# Designing a minibinder against an HK97 gp10 family phage protein

The target is an HK97 gp10 family phage protein from Pseudomonadota.

Target sequence: MTNAIEQAVEAKRAFGKTVCQRISENIAKLGFSVQTGITLPDFEAAEFSLVTDPYSQSQDLVGYWYNTGKQRIGQIKFHGDGSFYAEYDVVQPHPSKKQFFVEAINAWGQQDNIKTEAKLLDIPQ

Starting binder sequence: MRRFRNLSEEEVRAVAEELLRRGLASSAYLPRALHRYMDEHGITGAEAFEDAHERVRAVLERR

This is the structural model for those sequences.
């Protein structure tokens, strides 16, 4: 059981690190708010598990990232068909205004075709 | 059964309407809600996700 997770992680390590690098590049492009203390996604730091898809019976490899307060700040999921989905939250103070905002970095696609998107999360009124 | 299918027009509308109803029509919530929907319904595939992403976004932009 644990061995199966380790094998799945090993199979996805190179690709997963590429995804994490692409997310980190998006974080770097935020520029004005990147400060010491922003945690970049580290593939090796994710908590992985295998989740059986009830429709296909294939197993998805799912990793979660947590902050020091045990709040989930991201995930990366690899599907049996070779596609993936990832999301990562960066909480940033505004450089010149006294407010915080969350930048949501989303990534999806497959090997050799990674799409990324960085968007400001709306603050509910 | 394989799960490579595009979302129907009804499914696209349902995801968009759920986002609007919850006040989460921001583009940042779209991929997350879409991922949840597809995961819960056993739909997978990068092309299916991207197709749905564009279609749901179009509904949200129409207001």
């Amino acid at each position: 059981m644990t061995n199966a997770i380790e094998q799945a992680v090993e199979a996805k390590r190179a690709f997963g690190k590429t995804v994490c690098q692409r997310i980190s590049e998006n974080i770097a492009k935020l520029g004005f708010s990147v400060q010491t203390g922003i945690t970049l996604p580290d593939f090796e730091a994710a908590e992985f598990s295998l989740v059986t898809d009830p429709y296909s019976q294939s197993q998805d490899l799912v990793g979660y990232w947590y902050n020091t307060g045990k709040q989930r700040i991201g995930q990366i999921k690899f599907h049996g068909d070779g596609s993936f989905y990832a999301e990562y939250d960066v909480v940033q103070p505004h450089p010149s205004k006294k407010q915080f905002f969350v930048e949501a970095i989303n990534a999806w696609g497959q090997q050799d075709n990674i799409k990324t998107e960085a968007k400001l999360l709306d603050i509910p009124q | 059964m394989r799960r490579f299918r595009n979302l129907s027009e009804e499914e696209v509308r349902a995801v968009a309407e759920e986002l609007l109803r919850r006040g989460l029509a921001s583009s940042a919530y779209l991929p997350r809600a879409l991922h949840r929907y597809m995961d819960e319904h056993g739909i997978t595939g990068a092309e299916a996700f991207e197709d749905a992403h564009e279609r749901v976004r179009a509904v949200l932009e129409r207001r």

All structures and binding effects here are computed predictions, not measurements.

## Trial 1

Problem: Binder Ser27, in a loop, grazes the target's Glu117 and Lys119. How would Ser27 to Glu change the interaction?

Solution: Predicted binding stays about the same, so the starting sequence remains the working design. The new contacts are uncertain. Attraction to Lys119 and repulsion from Glu117 may cancel.

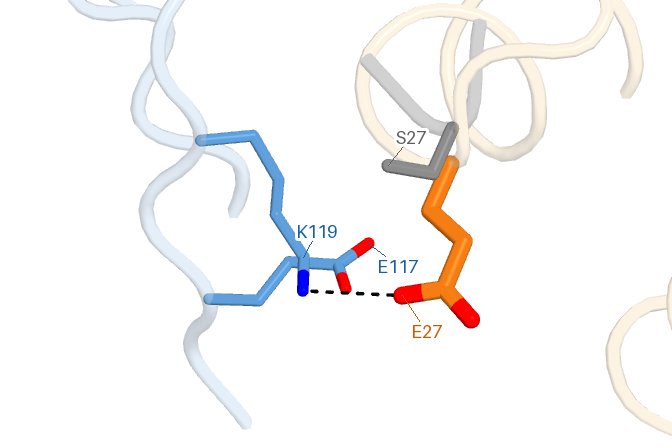
Ser27 to Glu, with the old side chain gray, the new one orange, and target Glu117 and Lys119 blue. Each close-up shows one of several predicted models, with close polar atoms joined by dashes; the text goes by what most predictions agree on, which may be fewer bonds.

## Trial 2

Problem: Binder Arg32, in helix 2, forms salt bridges with target Glu87 and Asp89 and a hydrogen bond with Asn106. What does Arg32 to His mean for target engagement?

Solution: Engagement is predicted to weaken, and Arg32 stays. The variant cannot be placed reliably, but a shorter, mostly neutral histidine probably cannot bridge both acids.

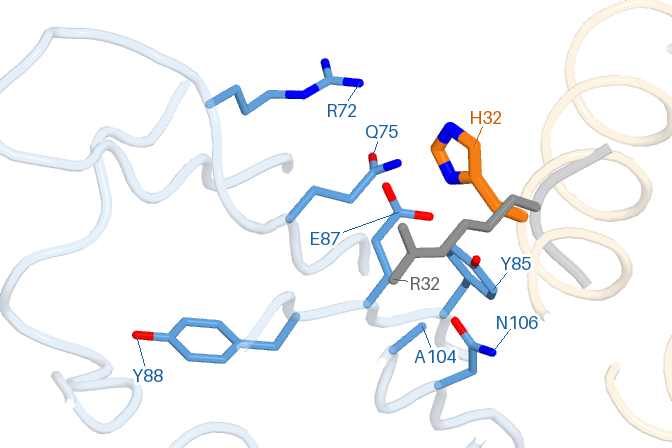
Arg32 to His, overlaid on the working design's pose, with target Tyr85, Glu87 and Asn106.

## Trial 3

Problem: In the binder's loops, Met1 brushes target Tyr55 and Ser56, while Ser26 brushes target Leu120 and Asp122. True or false: with Met1 to Arg and Ser26 to Asn, predicted binding falls?

Solution: False; predicted binding improves, and both edits enter the working design. Arg1 lightly touches target Tyr55, and Asn26 target Lys119 and Asp122. Binder Arg32 gains packing against target Asn106, while binder Arg3 loses it against Ser56. A subtle repositioning may be responsible, but neither edit can be credited alone.

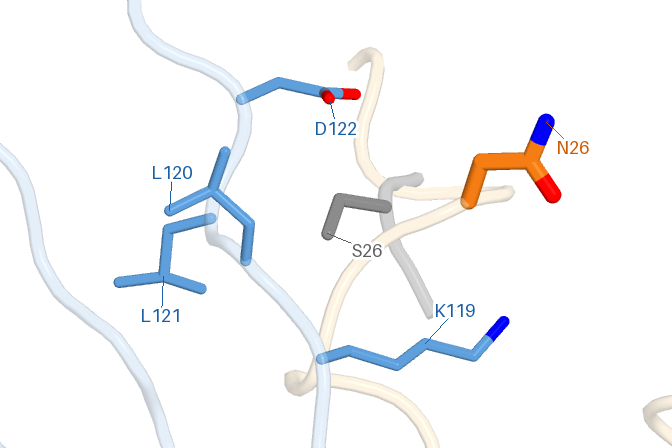
Ser26 to Asn beside target Lys119, Leu120, Leu121 and Asp122.

## Trial 4

Problem: Binder Asn26 skims target Lys119 and Asp122, and binder Pro31, in helix 2, rests against target Asn106 and Trp108. How would Asn26 to Asp with Pro31 to Trp change the interaction?

Solution: It is predicted to weaken greatly, and neither edit is kept. No dependable arrangement emerges. Tryptophan may crowd the proline's space, or aspartate may repel Asp122; this trial cannot separate the two.

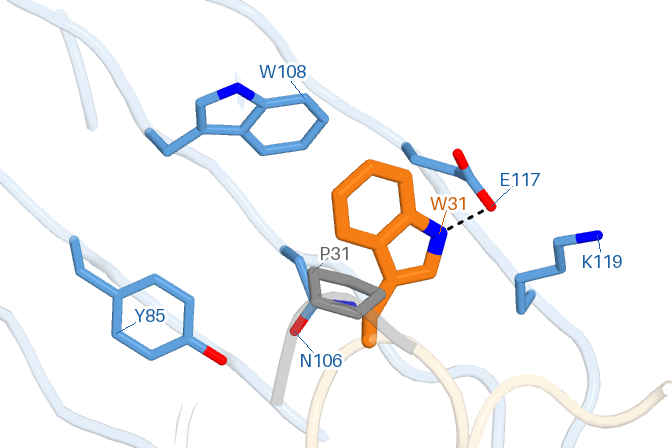
Pro31 to Trp near target Tyr85, Asn106 and Trp108.

## Trial 5

Problem: Binder Arg57, in helix 3, forms a salt bridge with target Glu117, close to the like-charged Lys119. What follows for engagement from Arg57 to Tyr?

Solution: Weaker engagement is expected, so Arg57 remains. Tyrosine's contacts are unresolved, but losing the salt bridge plausibly outweighs any relief from repulsion.

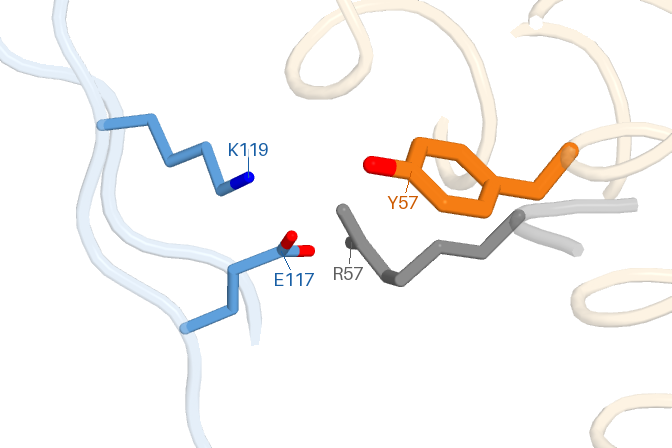
Arg57 to Tyr beside target Glu117 and Lys119.

## Trial 6

Problem: Binder Pro31 lies against target Asn106 and Trp108. True or false: with Pro31 to Tyr, the binder is predicted to bind less well than the working design?

Solution: True, and by a wide margin, so Pro31 stays. The modelled pose is unreliable. A large aromatic ring probably does not fit where the compact proline sits, and the helix may also depend on proline's rigid backbone.

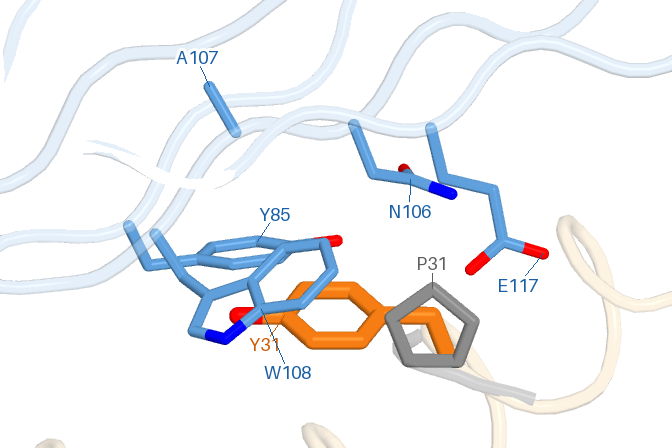
Pro31 to Tyr among target Tyr85, Asn106 and Trp108.

## Trial 7

Problem: Binder Gly45, in the loop before helix 3, makes a backbone hydrogen bond to target Asp81. How would Gly45 to Asn change the interaction?

Solution: The computed interaction weakens sharply, and Gly45 is retained. The variant has no clear placement. Lacking a side chain, glycine may permit a turn or close approach that asparagine cannot match.

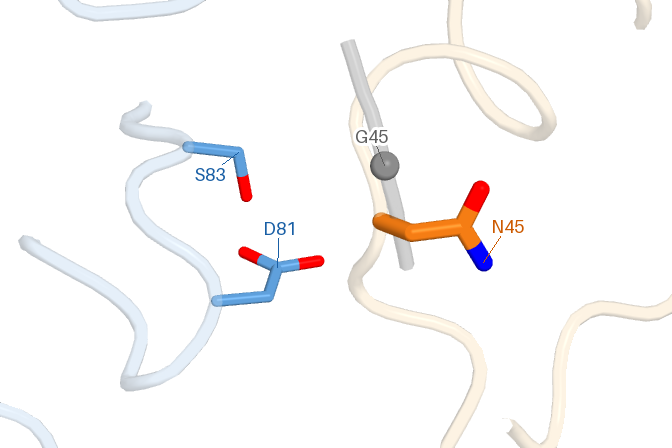
Gly45 to Asn beside target Asp81 and Ser83.

## Trial 8

Problem: Binder Ala28, in helix 2, nestles against target Ala104 and makes a backbone hydrogen bond to Asn106. What consequence does Ala28 to Tyr have for engagement?

Solution: Predicted engagement drops, so Ala28 stays. Where the tyrosine settles is unclear, but its bulk could push the backbone away from the target's strand.

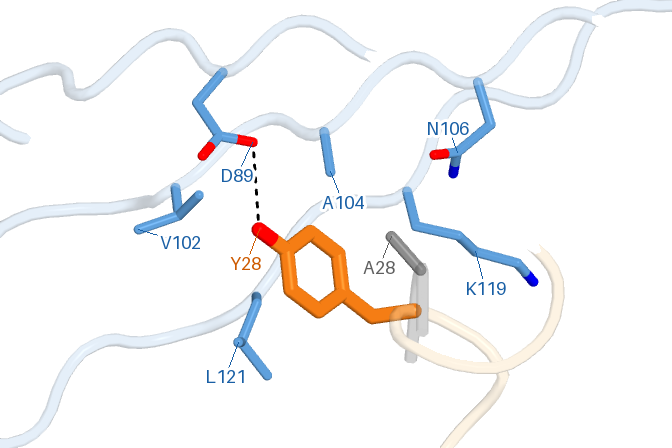
Ala28 to Tyr near target Ala104, Asn106, Lys119 and Leu121.

## Trial 9

Problem: Binder Ala46, in helix 3, sits against the target loop residues Gly109 and Gln110. True or false: Ala46 to Gln lowers predicted binding?

Solution: True; predicted binding is far weaker, and the edit is dropped. The new contacts cannot be assigned. This close approach probably leaves room for little more than a methyl group.

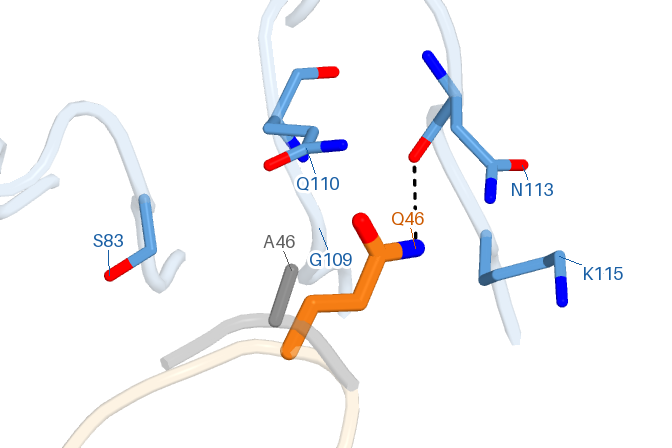
Ala46 to Gln near target Gly109, Gln110 and Lys115.

## Trial 10

Problem: Binder Tyr29, in helix 2, leans on target Leu121. How would Tyr29 to Ser change the interaction?

Solution: It is expected to weaken, so the working design is unchanged. Although no trustworthy pose results, serine is probably too short to cover the hydrophobic leucine.

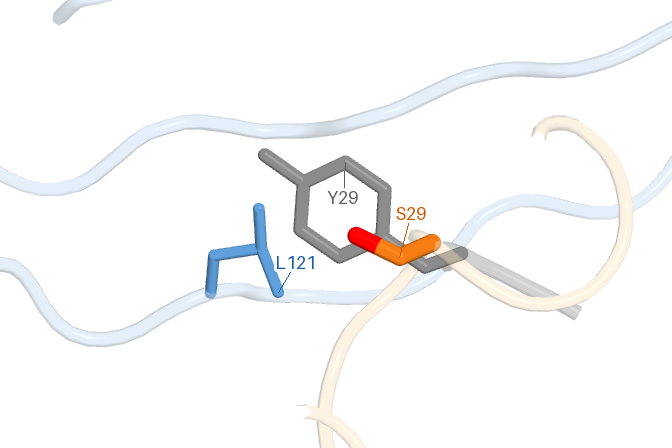
Tyr29 to Ser beside target Leu121.

## Trial 11

Problem: In binder helix 2, Pro31 contacts target Asn106 and Trp108, and Glu40 makes a backbone hydrogen bond to target Tyr55. What do Pro31 to Trp and Glu40 to Trp do to engagement?

Solution: Much weaker engagement is predicted, and both edits are discarded. The geometry is uncertain. Crowding at position 31 would agree with trial 6, but the share due to Trp40 is unknown.

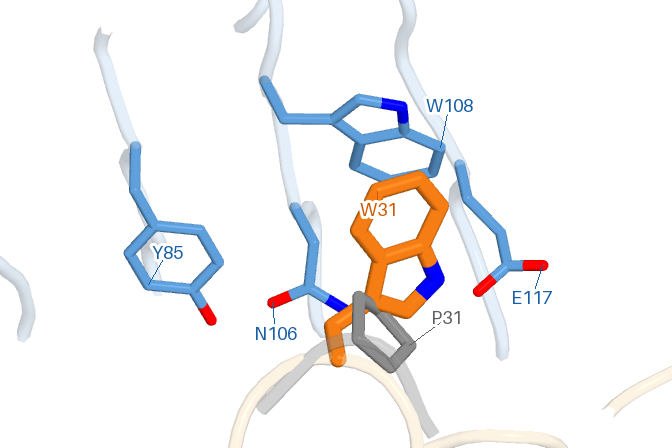
Pro31 to Trp, overlaid on the working design's pose, with target Tyr85, Asn106, Trp108 and Glu117.

## Trial 12

Problem: Binder Arg32 pairs with target Glu87 and Asp89, and meets Asn106 through both packing and a hydrogen bond. True or false: Arg32 to Leu weakens modelled binding?

Solution: True, and severely, so Arg32 stays. Leucine's placement is unresolved, but it can form neither salt bridges nor side-chain hydrogen bonds. The milder loss with polar histidine also suggests that hydrophobic packing alone does not suit this acidic patch.

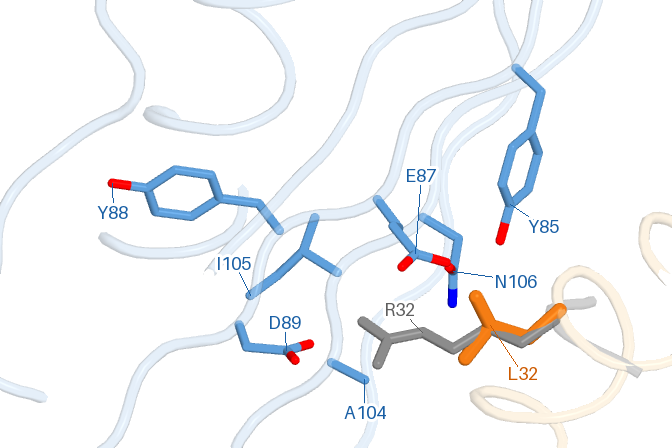
Arg32 to Leu near target Glu87, Asp89 and Asn106.

## Trial 13

Problem: Binder Glu50, in helix 3, hydrogen-bonds to target Trp108. How would Glu50 to Gln change the interaction?

Solution: It is predicted to strengthen greatly, and Gln50 joins the working design. Glutamine keeps the hydrogen bond and packs against target Lys115. Farther away, binder Asn26 gains a hydrogen bond to target Lys119, and binder Ala28 gains a backbone-to-backbone hydrogen bond with target Leu120 and packing against Leu121. Shedding a negative charge while preserving shape may let the binder settle better on a face bearing several acids.

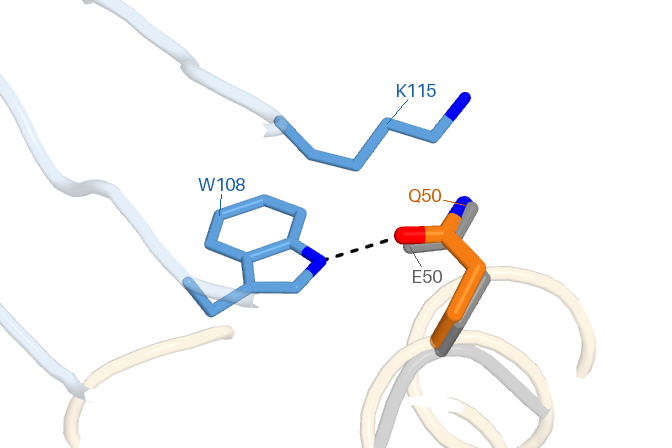
Glu50 to Gln beside target Trp108 and Lys115.

## Trial 14

Problem: Binder Leu24, in a loop, only just reaches target Leu121. What does Leu24 to Gln mean for engagement?

Solution: Computed engagement weakens, so Leu24 remains. Glutamine makes no consistent target contact. The hydrogen bonds to target Lys119 and Leu120 disappear, as does packing between binder Arg32 and target Leu121. Leucine may help indirectly, by holding its loop in shape.

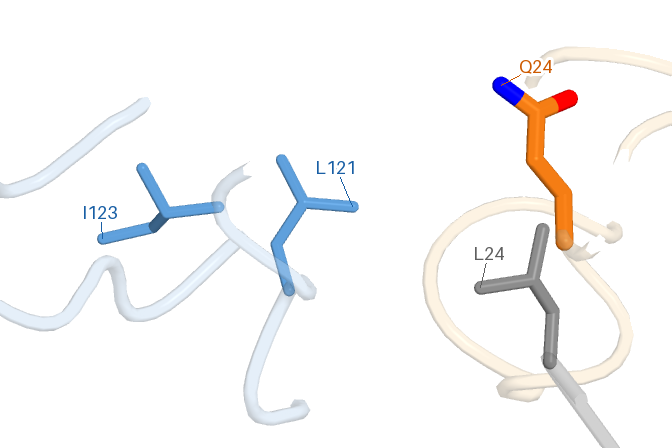
Leu24 to Gln near target Leu121 and Ile123.

## Trial 15

Problem: Binder Tyr29 rests on target Leu121. True or false: with Tyr29 to Gln, predicted binding falls below that of the working design?

Solution: False; predicted binding improves, and Gln29 is carried forward. It still packs against Leu121 and adds a hydrogen bond to target Asp122. Unlike serine, glutamine seems long enough to cover the leucine while offering its amide to the acid.

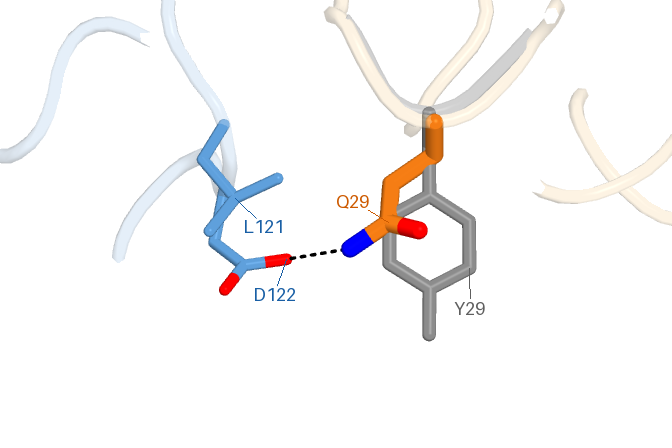
Tyr29 to Gln beside target Leu121 and Asp122.

## Trial 16

Problem: Binder Leu24 now grazes target Asp122, and binder Ser27 grazes target Lys119, Leu120 and Leu121. How would Leu24 to Gln with Ser27 to Gly change the interaction?

Solution: It is predicted to weaken, and neither edit is kept. Gln24 brushes target Asp122, and Gly27 target Glu117. Binder Asn26 shifts its hydrogen bond from Lys119 to the Leu120 backbone, while binder Ala28 loses its backbone bonds to target Asn106 and Leu120. The loop may have loosened, though Gln24 alone is unfavorable in trial 14, so glycine's part is unclear.

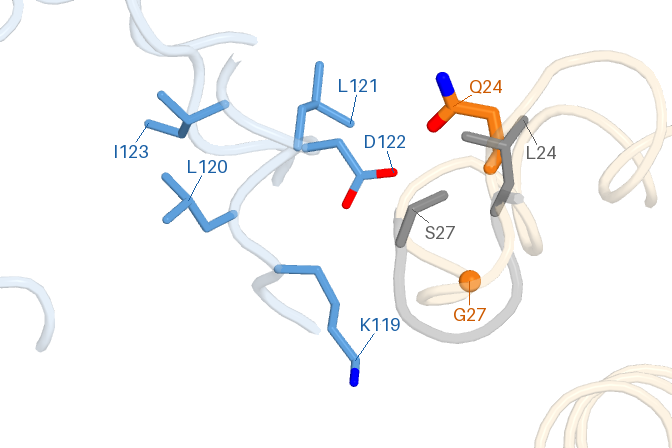
Leu24 to Gln and Ser27 to Gly along target Lys119 through Ile123.

## The final design

The best design comes from trial 15 and carries Met1 to Arg, Ser26 to Asn, Tyr29 to Gln and Glu50 to Gln. It is predicted to bind far better than the start, with a confidently modelled interface.

Final binder sequence: RRRFRNLSEEEVRAVAEELLRRGLANSAQLPRALHRYMDEHGITGAEAFQDAHERVRAVLERR

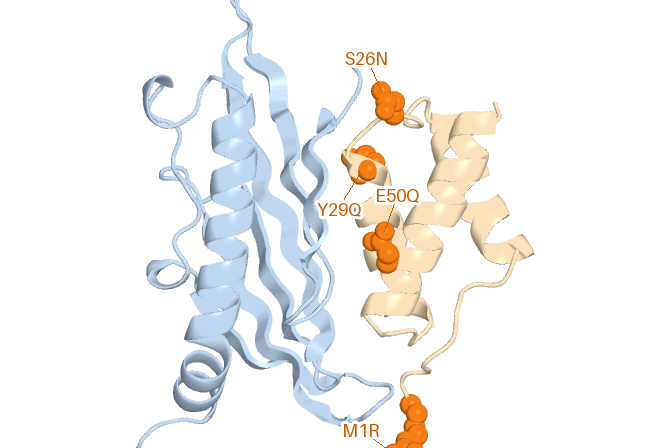
The final complex, with the target pale blue, the binder pale orange and the changed side chains as orange spheres.

## What this target wants

The predictions favor binder arginines facing the target's acids: Arg32 at target Glu87 and Asp89, and Arg57 at target Glu117. They also favor long, neutral amides that both pack and hydrogen-bond: Gln50 at target Trp108 and Lys115, and Gln29 at target Leu121 and Asp122.

Where the chains approach closely, they favor the binder's compact Ala28, Pro31, Gly45 and Ala46, with Leu24 apparently supporting its loop. Binder His35, Phe49 and His53 together cover target Tyr85 and Trp108, though no trial tests them.

The predictions argue against adding bulk at the compact positions, removing the charge at 32 or 57, shortening position 29 to serine, or trading Leu24 for polar glutamine.